The target is a flavodoxin-like domain-containing protein from Porcincola intestinalis.

Target sequence: MSKILVVYYSLDGNTELAANQIKDITGADLEQLIPEHEPVRKGFRKLAAGGFQALIHYKPRIKRLRHNLEDYETIVIASPVWAGTCPPAMETFLNKESFSGKEVVICACSASGKADRMIDRIRHFVGRDNTVSVTTSLVSPLKDPDKTRQRLEEFCLAWAE

The starting binder is a helical miniprotein of 63 residues: SKEEIREELRTLRRIFRPKFNRRTYLENKDDEPSEETREEIEELEEILQEIRPIMLRLKRMLQ

Co-folded model of the target and the binder:
């Protein structure tokens, strides 16, 4: 069984764009991580001035996954970089879900492209029981979706059959 | 045969994958990369661009 699941978290749509393009290229299923309560809501910008600090320090529960990880051979972890590391919802997923024997590939999204700490953090969670085979770091996918697509086609060529 | 094409693709992927990963690392480690780093990125780009169309052709042959 050769199946791919993209597990992603996205607040502003950058990582969501990347995840959808990976699906379009590879035929992967998508699992969006949905925190049950987020401290910052769109449309309340005055309160959101301090909201980023609340957003990166809260400890969310996430909604039950719709997909069973055991059904997949490859897990793509697509995540924005927040404060140099994983967003809290992604941390909850990595702590809560146990899986082994998978090929893991990592797609990081950020404004700068600096993702090495987050990628290392993900390796720490999953790398002992799985193979982390390919990583990529995308700069602001929404600003240039065509360049993002070209980078993701090359990325998927490295691991998708 | 399709199995021979798959084996060729796997062989190319074994070369492509580490160079792809090295480029990811180098592109993202510094805000202003050194001349040495930029030269290594260019060398990796050349290798990746040379292998890429061969892998794409092989994938099309499997469809």
């Amino acid at each position: 069984m050769s199946k791919i699941l993209v597990v992603y978290y996205s607040l502003d749509g950058n990582t969501e764009l990347a995840a959808n393009q990976i699906k379009d290229i590879t035929g992967a299923d998508l699992e969006q991580l949905i925190p049950e309560h987020e401290p910052v809501r769109k449309g309340f910008r005055k309160l959101a001035a301090g909201g980023f600090q609340a957003l990166i320090h809260y400890k969310p529960r996430i909604k039950r996954l719709r997909h069973n990880l055991e059904d997949y051979e490859t897990i793509v972890i697509a995540s924005p970089v927040w404060a140099g590391t994983c967003p809290p919802a992604m941390e909850t997923f990595l702590n809560k879900e146990s899986f082994s024997g998978k090929e893991v590939v990592i797609c990081a999204c950020s404004a700068s492209g600096k993702a090495d700490r987050m990628i290392d953090r993900i390796r720490h969670f999953v790398g002992r029981d799985n193979t982390v085979s390919v990583t990529t770091s995308l700069v602001s996918p929404l600003k240039d979706p065509d360049k993002t697509r070209q980078r993701l086609e090359e990325f998927c060529l490295a691991w998708a059959e | 045969s399709k199995e021979e094409i798959r084996e060729e693709l796997r062989t190319l992927r074994r070369i492509f994958r580490p160079k792809f990963n090295r480029r990811t690392y180098l592109e993202n480690k510094d805000d202003e990369p050194s001349e040495e780093t930029r030269e290594e990125i260019e060398e990796l780009e050349e290798i990746l661009q040379e292998i890429r169309p061969i892998m794409l052709r092989l994938k099309r042959m499997l469809q």

The site comprises the target's last helix (Q150 to W159), the tail after it, a neighbouring strand around T136 and a loop around G113. Every mutation is in the binder, and residues numbered above 100 are the target's. All structures and binding outcomes here come from prediction rather than experiment. Each design is built on, and compared with, the best so far, called the incumbent.

Q: In the binder's first helix, E7 has no steady target contact, while N21 hydrogen-bonds to the backbone of S133 and T135. Will the target be bound less tightly after E7R and N21T?

A: No, more tightly, by prediction, and both mutations carry forward. Neither new residue holds a steady contact, but binder R17 now packs against A158, R23 meets R151, and R52 pairs with E153. The binder may settle differently, though neither mutation can be credited alone.

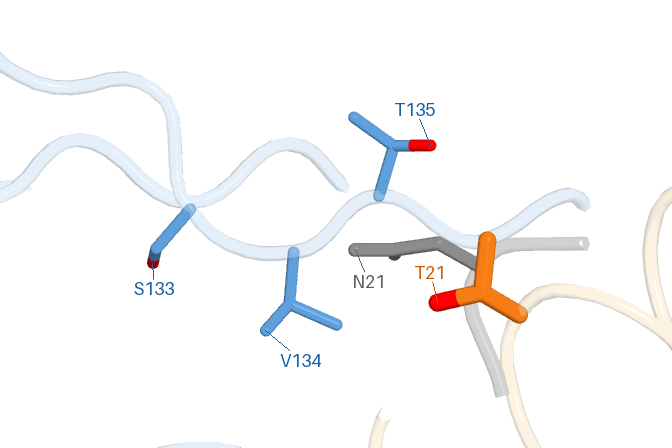
N21T beside target S133, V134 and T135, with the old side chain gray, the new one orange and target residues blue. These views use one predicted model apiece and draw its polar contacts as dashes; the description keeps to bonds found in a majority of the models.

Q: Late in the first helix, N28 rests on G113 and makes a backbone hydrogen bond to K114, which K29 grazes. What verdict describes the predicted binding consequence of N28S with K29E?

A: Decline. Both new residues only brush the loop, and binder D31 loses its salt bridge to K114. Serine may be too short to reach, but the two effects are not separated.

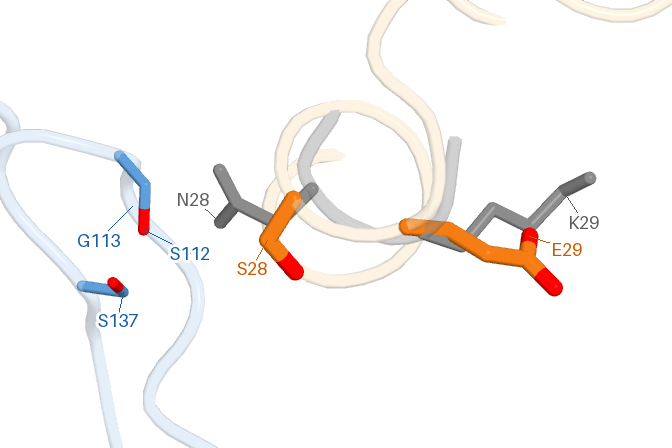
N28S and K29E with target S112, G113 and S137.

Q: Binder R17 forms a salt bridge with E103, lies against V134 and A158, and hydrogen-bonds to the A158 backbone. L56, in the second helix, touches L157. Do R17S and L56H render the binder less effective?

A: Yes, it is predicted to bind less effectively. S17 keeps only the backbone bond, while H56 still touches L157. Losing arginine's reach and charge is a plausible cause, though histidine may contribute.

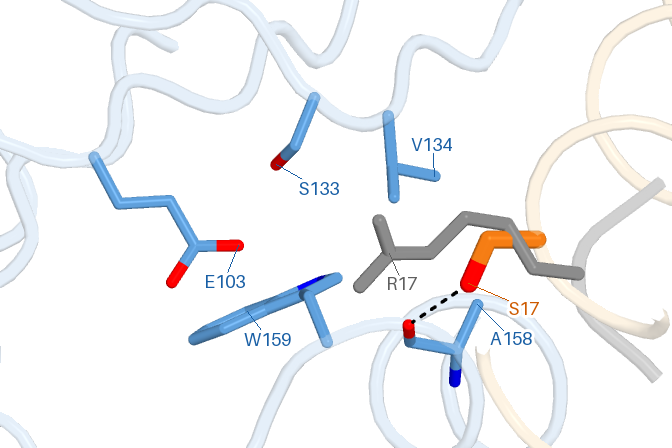
R17S with target E103, S133, V134, A158 and W159.

Q: First-helix R23 pairs with E154 and leans on the like-charged R151. Second-helix R52 pairs with E153 and touches L157. Will the target be bound less tightly after R23M and R52K?

A: No, about equally tightly in the model, so the incumbent stays. K52 preserves arginine's contacts. M23 only skims R151 and E154, while binder F20 picks up R151. The salt bridge from position 23 therefore seems dispensable in this setting.

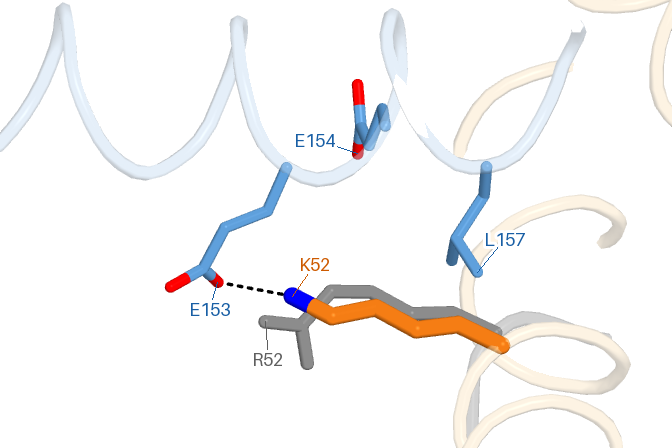
R52K with target E153, E154 and L157.

Q: Binder T24 lightly touches T136 and S137 on the target's strand. What is T24H expected to bring for binding?

A: Decline. H24 packs against T136, but binder R17 loses its packing with A158, and R23 with R151. The bulky ring may win its own contact by displacing its neighbours.

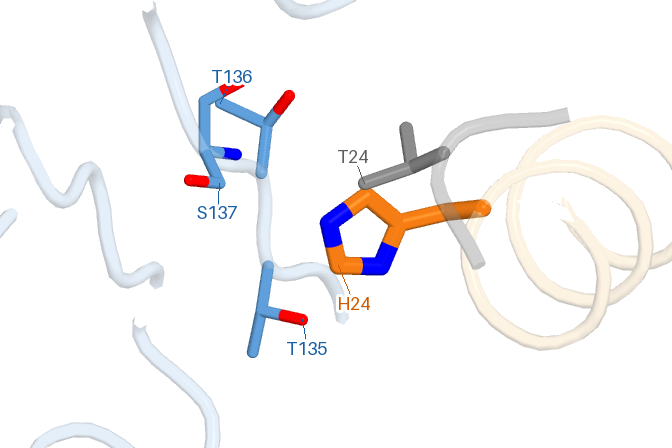
T24H with target T135, T136 and S137.

Q: Binder F20 sits between the target's strand and helix, against V134, T136, E154, F155 and A158. Does F20N make the binder less effective?

A: Yes, predicted binding is far poorer. N20 scarcely reaches E154 and F155, and new backbone bonds from binder R13 and N28 do not compensate. A small polar amide probably cannot fill this largely nonpolar patch as a phenyl ring does.

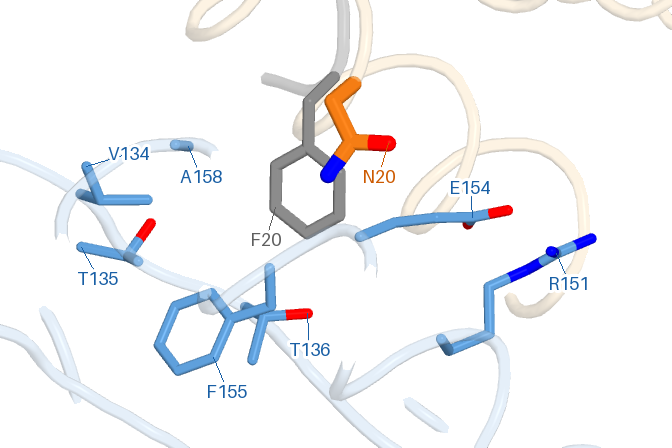
F20N with target V134, T135, T136, R151, E154, F155 and A158.

Q: K59, late in the binder's second helix, hydrogen-bonds to the backbone of A160 and E161. Will the target be held less tightly after K59W?

A: No, the prediction is tighter binding, and K59W joins the incumbent. W59 lies against the target's I25, T26, L157 and A160, and binder R52 gains a salt bridge to E154. Covering nonpolar surface with a broad ring likely pays more than lysine's bonds to the chain's end.

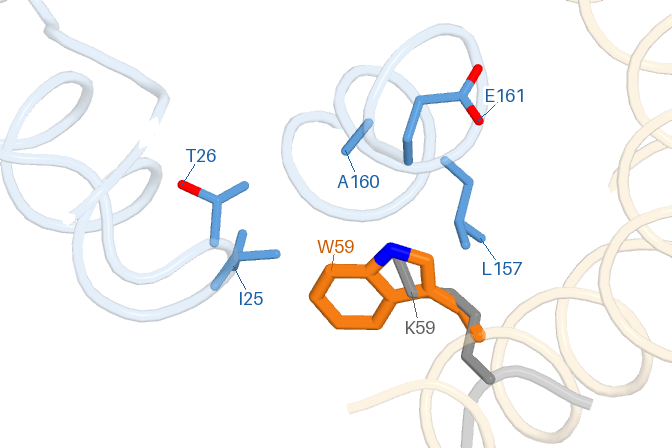
K59W with target I25, T26, L157, A160 and E161.

Q: Binder R23 still pairs with E154 and rests against R151. Which verdict sums up the computed effect of R23E on binding?

A: Decline, and a large one. The binder can no longer be placed on the target with confidence, so new contacts cannot be read. Glutamate might have attracted R151, but repulsion from E154 and a shorter reach may outweigh that.

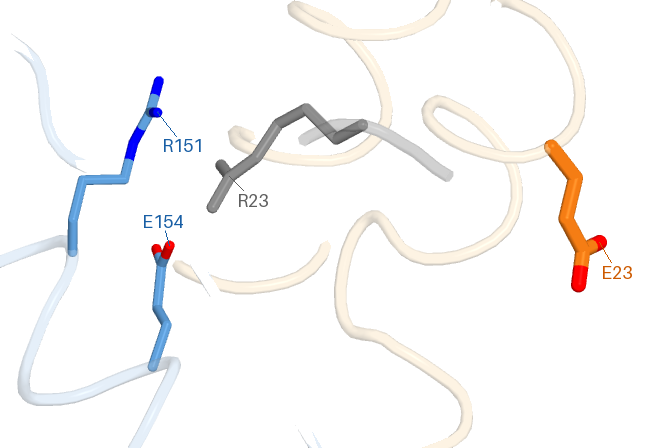
R23E, overlaid on the incumbent's pose, with target R151 and E154.

Q: Binder R52 now forms salt bridges with E153 and E154 and packs against the latter. Does R52Y leave the binder less effective?

A: No, it is modelled as more effective, and R52Y is kept. Y52 gives up both salt bridges and lies against E154 and L157. An aromatic face may suit this side of the target's helix better than charge pairs, which compete with water.

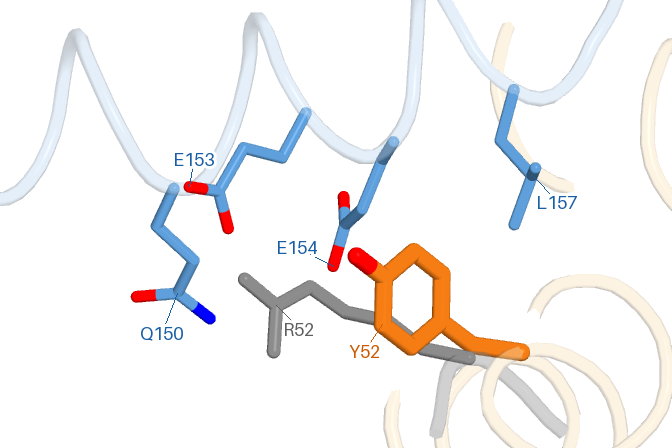
R52Y with target Q150, E153, E154 and L157.

Q: First-helix R13 hydrogen-bonds to the backbone of L157, A158 and A160 and touches A158 and W159. F20 contacts T136, E154 and F155. Will the target be bound less tightly after R13H and F20D?

A: Yes, far less tightly by prediction, with no reliable bound arrangement. Histidine probably cannot reproduce arginine's bonds, and aspartate brings charge to a nonpolar patch. This design cannot apportion the loss between them.

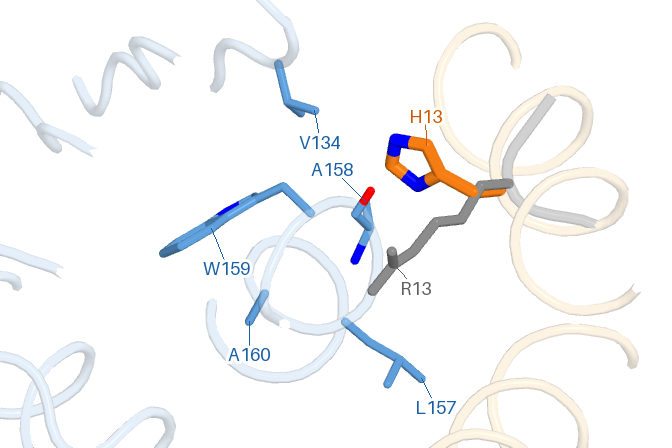
R13H, overlaid on the incumbent's pose, with target V134 and L157 to A160.

Q: Binder K29 makes a backbone hydrogen bond to K114. What binding change is predicted for K29V?

A: None, or nearly so, and the incumbent stands. V29 only grazes K114, suggesting that this bond at the interface's edge adds little.

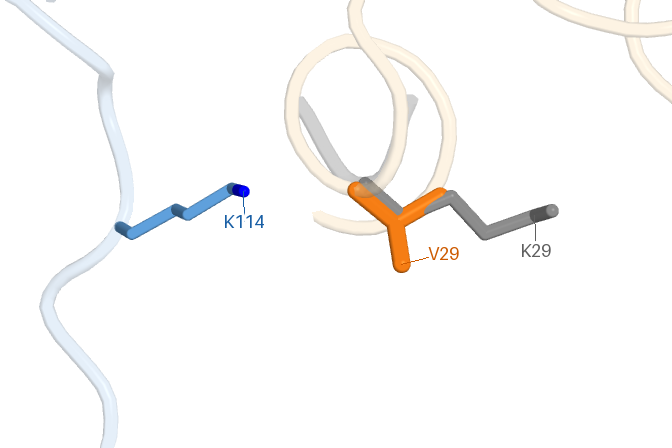
K29V with target K114.

Q: In the incumbent, T24 rests against S137. Does T24N render the binder less effective?

A: No, it is expected to bind about equally well, and T24 stays. N24 keeps the packing and bonds to the S137 backbone, while binder K29 loses its bond to K114. A compact polar residue seems easier to accommodate here than a histidine ring.

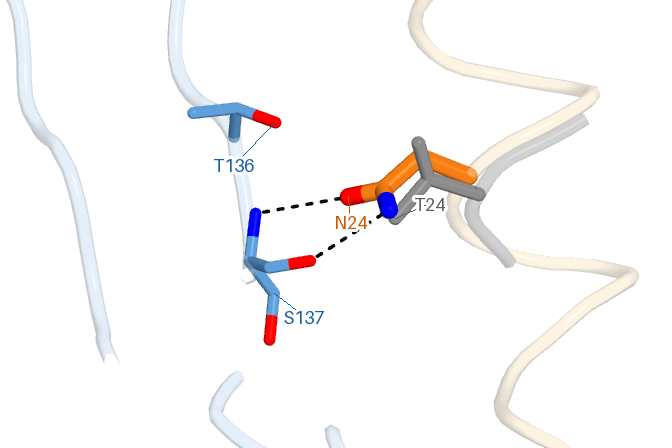
T24N with target T136 and S137.

Q: Binder R13 grips the backbone of L157, A158 and A160, where the target's helix ends. Will binding be looser after R13L alone?

A: Yes, much looser in the model. L13 touches A158 and E161, but its side chain cannot donate hydrogen bonds. A helix's C-terminal end exposes carbonyl oxygens, and arginine likely caps them in a way that nonpolar contact cannot replace.

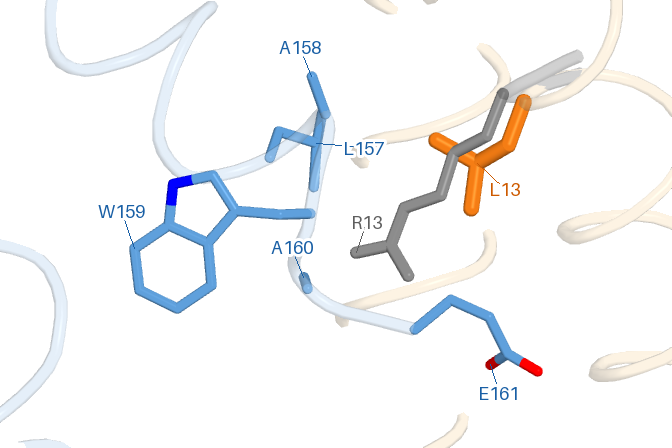
R13L with target L157 to E161.

Q: Binder K29 has its backbone bond to the positively charged K114. What word captures the predicted binding change from K29D?

A: None, to a close approximation, so lysine remains. D29 hardly touches K114 and forms no salt bridge. With valine also tolerated, side-chain charge appears unimportant here.

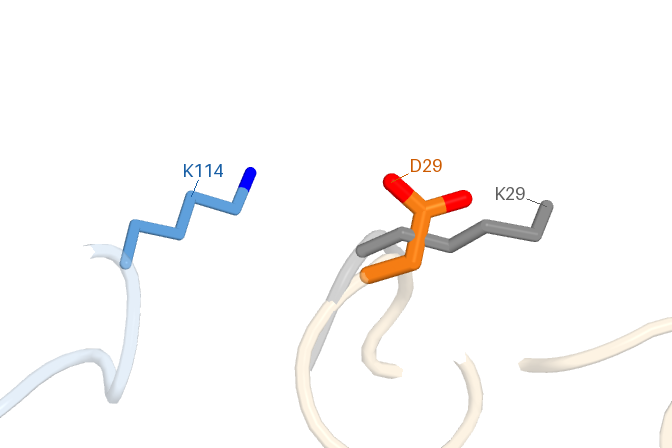
K29D with target K114.

Q: Binder F20 contacts T136, E154 and F155, while N28 touches G113 and bonds to its backbone. Do F20I and N28Q make the binder less effective?

A: Yes, computed binding is weaker. Q28 keeps both interactions with G113, whereas I20 only brushes F155 and A158, and binder T24 and Q49 lose contacts. Isoleucine may lack the ring's reach despite being nonpolar, although its effect is not isolated.

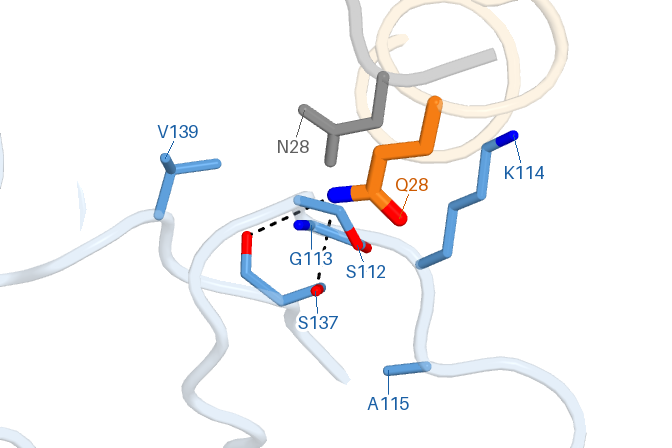
N28Q with target S112 to A115, S137 and V139.

Q: Binder R23 lies along R151 and forms its salt bridge with E154. Will the target be bound less tightly after R23V?

A: Yes, predicted binding is far weaker. V23 makes no lasting contact, and binder F16, R17 and T24 each lose some packing. Since methionine was tolerated earlier alongside R52K, valine's short, branched shape, also unfavorable in helices, is a likelier cause than lost charge alone.

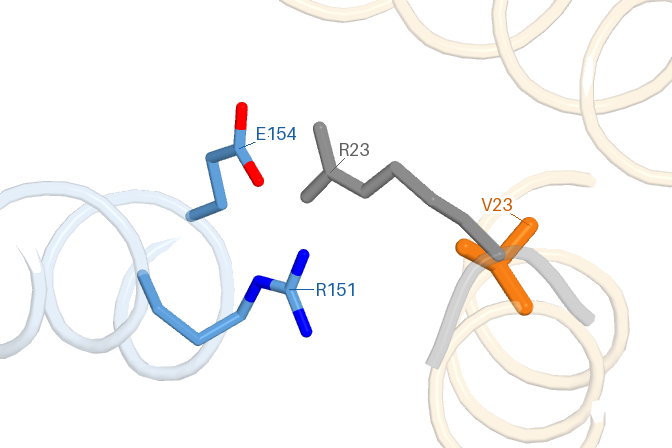
R23V with target R151 and E154.

The best design overall carries E7R, N21T, R52Y and K59W, and is predicted to bind far better than the start.

Final sequence: SKEEIRRELRTLRRIFRPKFTRRTYLENKDDEPSEETREEIEELEEILQEIYPIMLRLWRMLQ

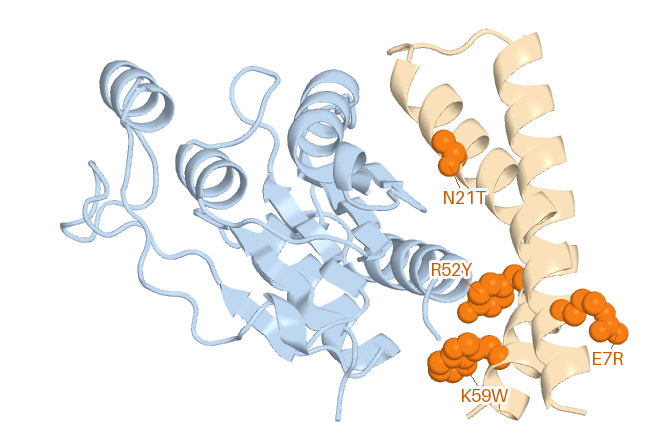
The final complex, with the target pale blue, the binder pale orange and side chains that differ from the start as orange spheres.

Against this target, the predictions favor a first helix with three anchors: arginine at 13 to bond to the end of the target's helix, phenylalanine at 20 to sit between strand and helix, and a long side chain at 23 beside R151 and E154. On the second helix they favor aromatic rings around the target's L157, with tyrosine at 52 and tryptophan at 59. Binder R17 and N28 look worth keeping, though that evidence comes only from paired mutations.

Binder position 29 tolerates varied chemistry, and 24 accepts threonine or asparagine. The predictions argue against leucine at 13, small polar or acidic residues at 20, glutamate or valine at 23, and histidine at 24.